The target was an S24 family peptidase from Alistipes: METTLIPKCDGGLRIVGDSMYPLLKSGDIVFYKQVHDIMHSIIWGEMYLISFYIDGDEYVSGKYLQKSDIPDHIVLVSYNEHHKPMEIHINRIRALAFIKASLRLNSLK

The starting binder was a nanobody, numbered sequentially along its chain: DVQLVESGGGLVQAGGSLRLSCAASGFTFSNSDMYWGRQAPGKGREWVSGIDYSGIIKAYASSVKGRFTISRDNAKNTLYLQMNNLKPEDTALYYCVKSSQQQIFGPPFGGGKDYWGQGTQVTVSS

This is the structural model for those sequences.
Amino acid sequence: METTLIPKCDGGLRIVGDSMYPLLKSGDIVFYKQVHDIMHSIIWGEMYLISFYIDGDEYVSGKYLQKSDIPDHIVLVSYNEHHKPMEIHINRIRALAFIKASLRLNSLK
Amino acid sequence: DVQLVESGGGLVQAGGSLRLSCAASGFTFSNSDMYWGRQAPGKGREWVSGIDYSGIIKAYASSVKGRFTISRDNAKNTLYLQMNNLKPEDTALYYCVKSSQQQIFGPPFGGGKDYWGQGTQVTVSS
């Protein structure tokens, strides 16, 4: 399937993990528009694609972003209730994007 | 040891065609989303075209859509780029890339380390 019907976006990648299950499932392709001004462009409570570091390891995931009571921190909230919210310092954010569309192919693997 | 070896580049006149190949080894090719990138002289790396592990989903940069066709042969562990109606602005070093973050469309989102081949030179004369 060609991607000519996808809304204007900056890229697309395959989601790994289940933090947004069942809204997004592992193996889904998400199409995203990158946010360049993180300090002023976050709409709190909205779902983003985020790349962030924990202990030197990069994670790429869909998360809702919420304000934190701790200065210079944000709260990452998973749709899947089995994943606890996590608080990270804003300097751990590598990249941030709005999710514009998703695609799921039900194929045998 | 991931190895990506590109071939099929060369000198071609504008309007001509080339077919690039990438021989892959050191990983399960049939489980990996792949893309082609290129780097023109004096410019940064540019994403050209991506394909999912099954070959069903294909994506192209606007500058090459309709002229380039990405494909893969999972039985031969080979990625292909058919380039038709070549233009001088297509002149670049072309790279086969194994996506570490399963990137199919557009430049990589995060800082993950993709695996890049050494590239094959494509030169399009006017």

All structures and outcomes described here were predicted by computation, and none was tested experimentally.

The first candidate carried F109L, in the binder's CDR3 loop. Per the model, this mutation probably lowered affinity for the target. F109 had rested in a largely hydrophobic pocket formed by target strand residues L13, Y32, L49, I50, S51, V60, A95, L96 and A97. Leucine kept part of this packing and reached target Q34, but lost L13, I50, S51, V60 and L96, suggesting that it was too small to fill the site. The starting binder remained the parent sequence.

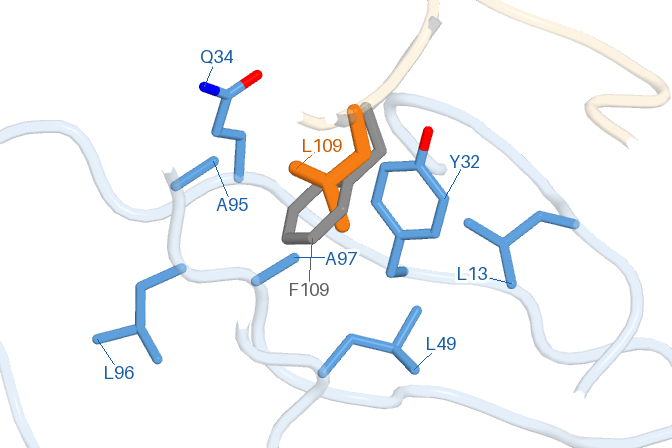
F109L is shown with the old side chain in gray, the new one in orange, and target residues including L13, Y32 and L49 in blue. In every panel, a dashed line is a polar contact in that particular model; the text goes by what most predictions agree on, which may be fewer bonds.

With N31D in CDR1, the complex was predicted to be about as stable as before. Neither asparagine nor aspartate made a lasting contact with the target, so the added negative charge had no evident partner. The mutation was not kept.

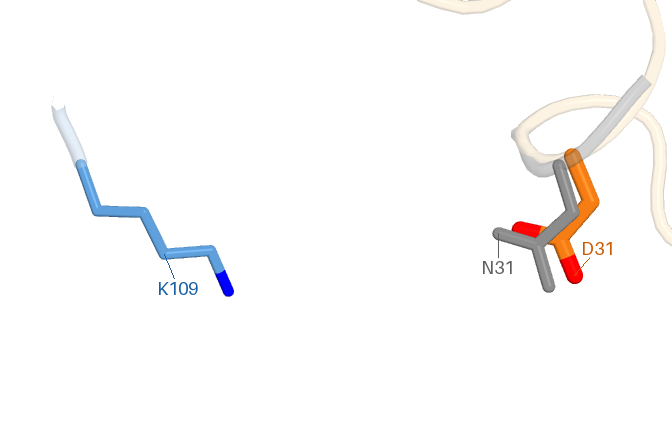
Binder mutation N31D is shown with target K109.

The sequence containing F109W was predicted to bind far more loosely. Where phenylalanine had packed across the pocket, the model could no longer place the binder reliably. The larger indole ring may have been hard to accommodate, although there were no dependable contacts to confirm this.

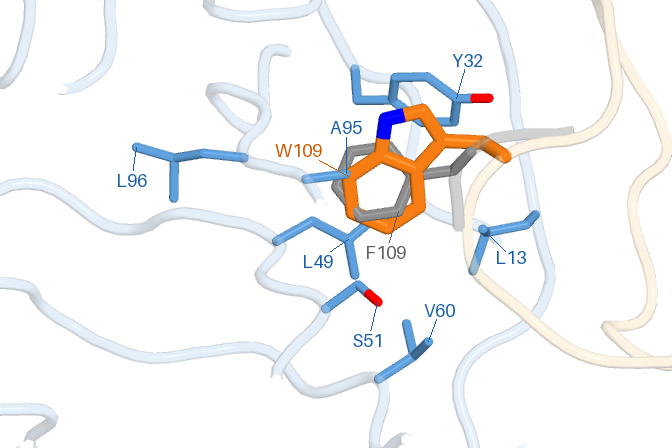
F109W is shown with target residues including L13, Y32, L49 and V60.

The next candidate combined D33F in CDR1 with F105W and G106R in CDR3. According to the model, these probably reduced affinity greatly, and no reliable binding arrangement emerged. In the parent sequence, D33 formed a salt bridge with target R14, F105 lay against target C9, G11, G12 and F31, and G106 grazed target D10 and G11. Either the lost charge or the added bulk could have been harmful, but their effects could not be separated.

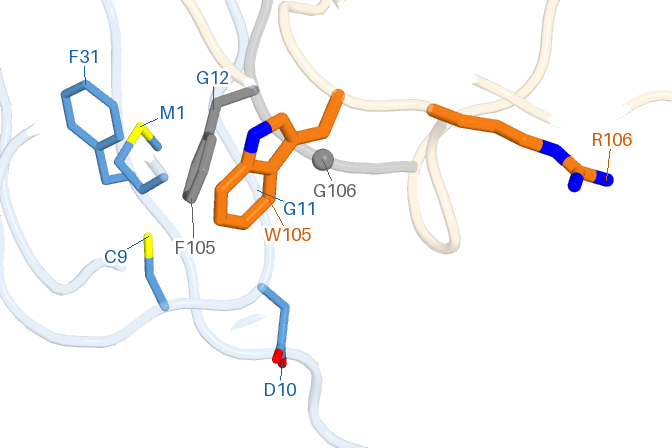
F105W and G106R are shown with target C9, D10, G11, G12 and F31.

Once the binder acquired Y53R in CDR2, the complex was expected to be more stable. Tyrosine had packed against target R14, and arginine did likewise while bringing a like charge close to it. Arginines can stack, and the binder's D33 and D52, both paired with R14, may have offset the repulsion, but the contacts did not clearly explain the gain. This candidate became the parent sequence.

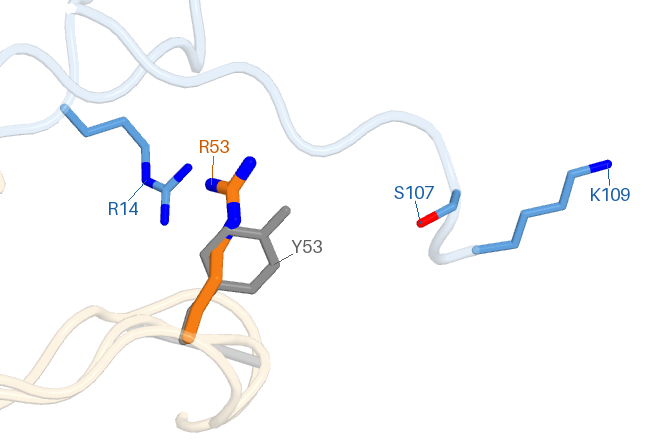
Binder mutation Y53R is shown with target R14, S107 and K109.

F109W was then made in the new parent sequence, and the candidate bound more loosely in the prediction. This time tryptophan settled in the pocket, reaching target Q34 and making a backbone hydrogen bond to target R94. However, it lost contact with target V60, and the backbone of binder P107 lost its hydrogen bond to target Y32. The larger ring apparently fitted only with some adjustment of the loop.

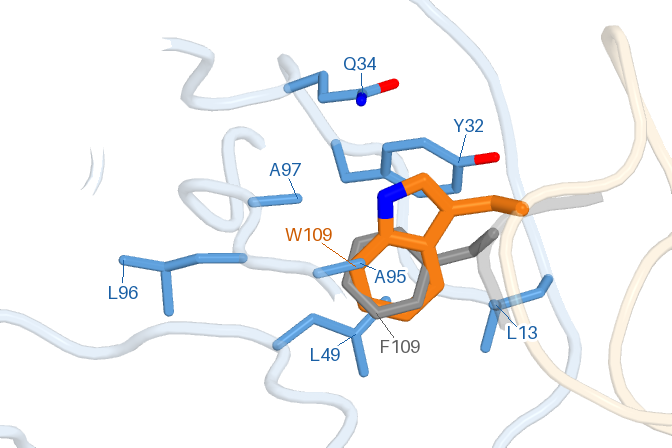
F109W is shown with target residues including Y32, Q34, L49 and A95.

The model indicated that F109Y probably lowered affinity. Tyrosine formed hydrogen bonds to the target backbone at L49, A95, L96 and A97, but gave up packing against I50 and S51. Elsewhere, binder F105 exchanged target F31 for C9, Q102 gained a hydrogen bond to target R14, and P107 lost its bond to target Y32. Burying a hydroxyl group means stripping it of water, a cost the new bonds may not have repaid.

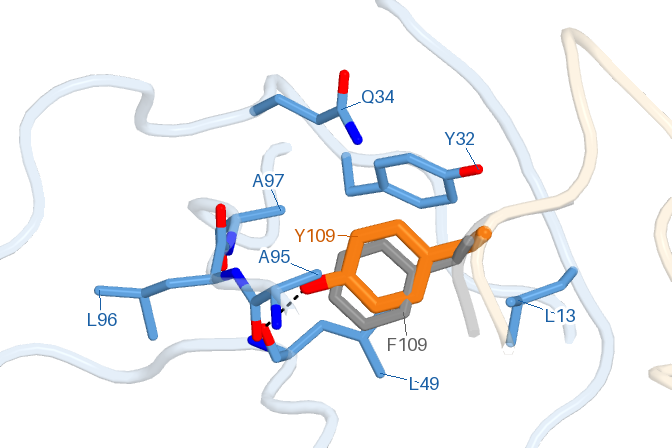
F109Y is shown with target residues including L49, A95, L96 and A97.

With D33M in CDR1, the computed complex was far less stable. Methionine still touched target R14 but could not replace aspartate's salt bridge. The P107 hydrogen bond to target Y32 also disappeared, and extra packing elsewhere, such as binder I56 against target L105, did not compensate. This single mutation suggested that R14 needed a charged partner at binder position 33.

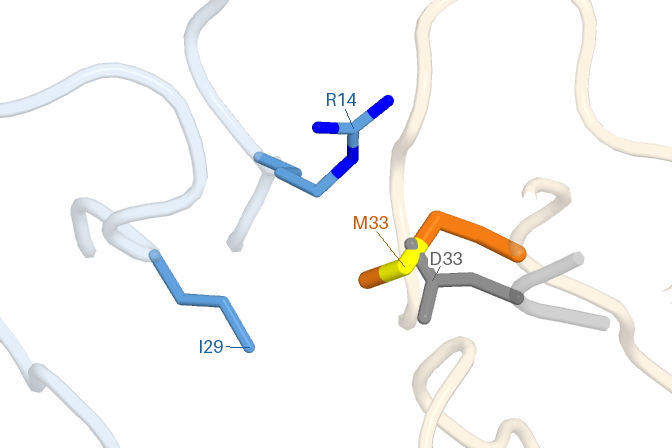
D33M is shown with target R14 and I29.

The sequence containing F105K in CDR3 was predicted to bind more tightly. Lysine preserved the main-chain hydrogen bonding with target G12 and lay against C9 and G11, although the ring's packing on G12 and F31 was gone. Binder I56 and K58 gained main-chain bonds with target M1, while P107 lost its bond to target Y32. The source of the gain was uncertain, but position 105 evidently did not need an aromatic ring. F105K joined Y53R in the parent sequence.

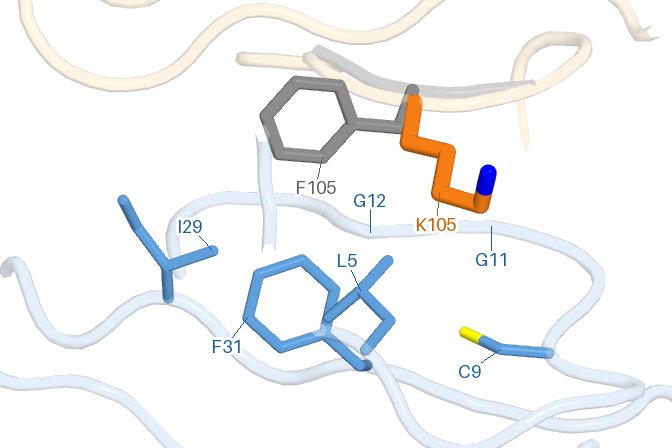
F105K is shown with target residues including C9, G11, G12 and F31.

Another candidate brought together S100R, Q102H and G112T, all in CDR3. Per the model, the combination probably raised affinity. Position 100 had no persistent target contact before or after, and histidine retained glutamine's packing and main-chain bonding with target R14. Whereas G112 had only brushed target E58, threonine hydrogen-bonded to it through both backbone and side chain. The binder's backbone bonds to target M1 and R94 were lost. A hydroxyl suits a carboxylate, making T112 a plausible contributor, but none of these mutations was tested alone. All three entered the parent sequence.

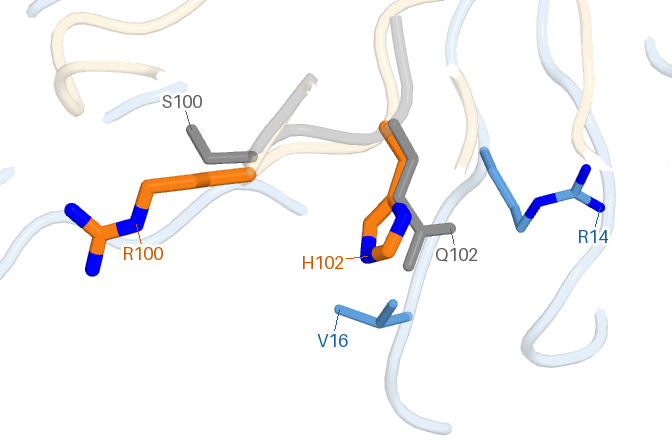
Q102H and S100R are shown with target R14 and V16.

When the binder acquired H102Q, Q103L and G111S in CDR3, the modelled complex became far less stable. Position 102 lost its hold on target R14, and leucine could not reproduce the hydrogen bonds from Q103 to target Y32 and the G12 backbone. S111 bonded to target Y53 and E58, but binder Q101 and T112 lost hydrogen bonds to E58. Since glutamine had served at position 102 earlier, Q103L and G111S were the likelier causes, though neither was isolated.

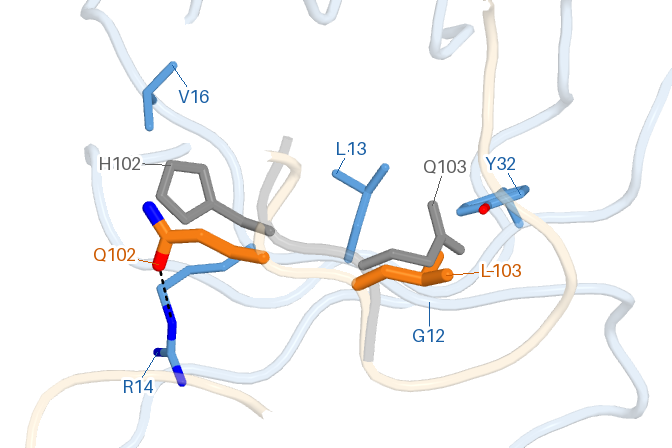
H102Q and Q103L are shown with target G12, L13, R14, V16 and Y32.

The sequence containing R53I and I57V in CDR2 and F109R in CDR3 was expected to bind far more loosely, and its position on the target was unresolved. In the parent sequence, R53 lay against target R14, I57 against target L103, and F109 in the pocket. Placing a charge in that hydrophobic site was a likely cause, although the other mutations may have contributed.

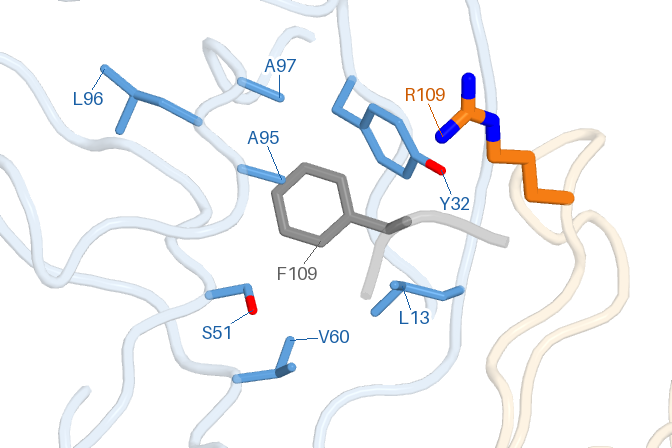
F109R is laid onto the parent sequence's pose, with target residues including L13, Y32 and V60.

By the model's estimate, F109H probably caused a large drop in affinity. No trustworthy placement of the binder remained. Histidine is aromatic but smaller and more polar than phenylalanine, so a flat ring alone seemed insufficient for a pocket lined with leucine, valine and alanine.

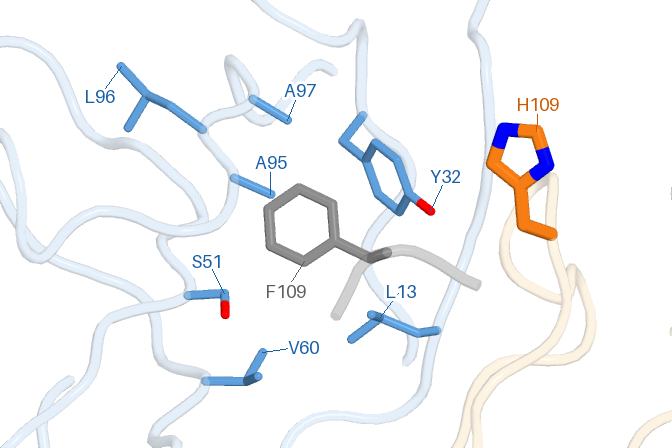
F109H is superimposed on the parent sequence's pose, with target residues including Y32, V60 and L96.

With G110L in CDR3, the complex was predicted to be much less stable. Glycine had made only glancing contact with target S51, E58 and R94, yet the leucine candidate had no well-defined binding mode. Glycine's small size or backbone flexibility may have helped the loop seat the neighbouring F109.

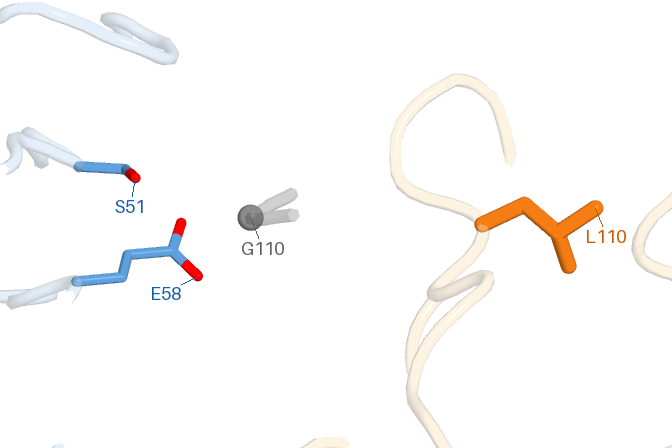
G110L is laid onto the parent sequence's pose, with target S51 and E58.

The sequence containing R53L in CDR2 bound about as tightly as the parent sequence in the prediction. Leucine packed against target R14 without the like charge, and binder I57 gained contact with target L105. The earlier benefit of Y53R therefore probably did not depend on positive charge. The parent sequence kept R53.

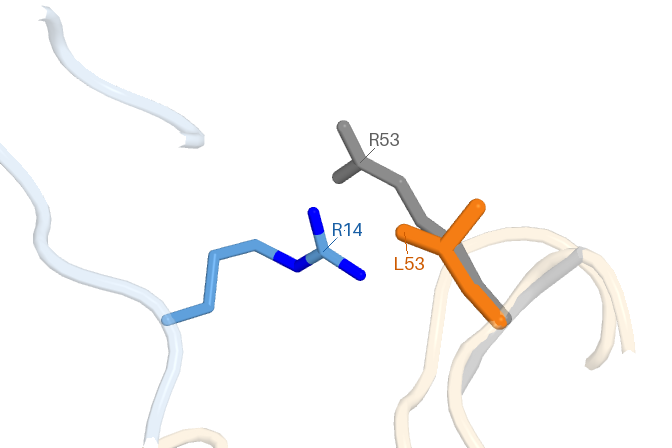
R53L is shown with target R14.

Per the model, G106L in CDR3 probably lowered affinity sharply. Glycine had just skimmed target D10 and G11, and with leucine the binder could not be positioned with confidence. A bulky side chain may have crowded that surface or distorted the adjacent backbone pairing with target G12.

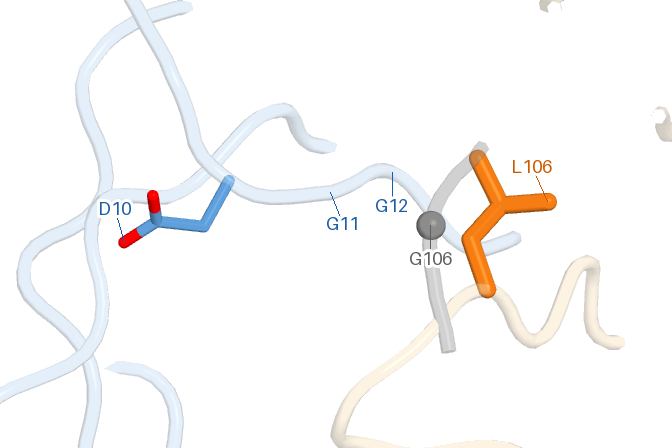
G106L is superimposed on the parent sequence's pose, with target D10, G11 and G12.

Once the binder acquired G110H in CDR3, the computed complex was less stable. In place of glycine's light contacts, histidine packed against target S51 and V60 and hydrogen-bonded to E58. Other contacts appeared with target M1 and F31, but binder Q101, G111 and T112 all lost hydrogen bonds to E58. As with leucine, a side chain here seemed to disturb the loop, and the mutation was discarded.

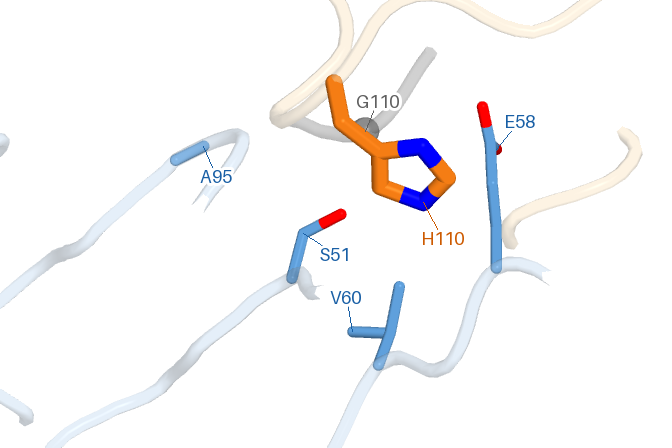
G110H is shown with target S51, E58, V60 and A95.

The best design overall carried Y53R, S100R, Q102H, F105K and G112T. It had a confidently modelled interface and was predicted to bind far better than the starting nanobody.

Its sequence was: DVQLVESGGGLVQAGGSLRLSCAASGFTFSNSDMYWGRQAPGKGREWVSGIDRSGIIKAYASSVKGRFTISRDNAKNTLYLQMNNLKPEDTALYYCVKSRQHQIKGPPFGGTKDYWGQGTQVTVSS

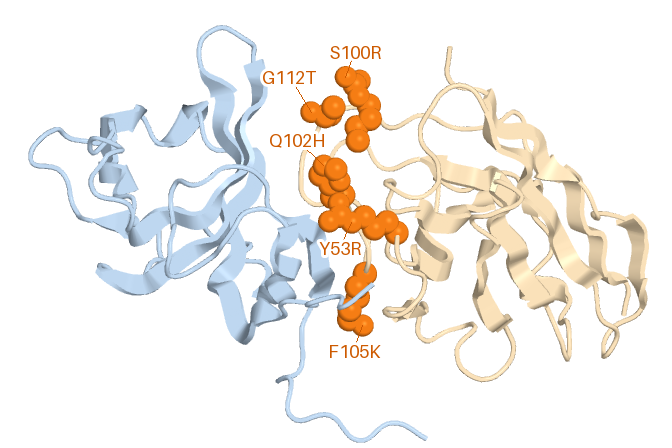
The final complex is shown with the target in pale blue, the binder in pale orange, and side chains that differ from the start as orange spheres.

Taken together, the predictions favored a binder that engaged this target mainly through CDR3, with phenylalanine at position 109 filling the hydrophobic pocket. They favored main-chain pairing of binder residues 102, 104 and 105 with target R14 and G12, supported by the hydrogen-bonding amide of Q103. Glutamine and histidine both maintained this pairing at 102, and lysine was preferred to phenylalanine at 105. Target R14 was met by the binder's acidic D33 and D52, with arginine or leucine packing beside it at 53, while target E58 accepted hydrogen bonds from binder Q101, T112 and the G111 backbone. Binder I57 and I104 supplied hydrophobic contacts with target L103 and I29, respectively.

The predictions disfavored smaller, larger or more polar replacements for F109, loss of the acid at 33, and bulky side chains in place of G106 or G110. Those glycines hardly touched the target, yet were best left as they were.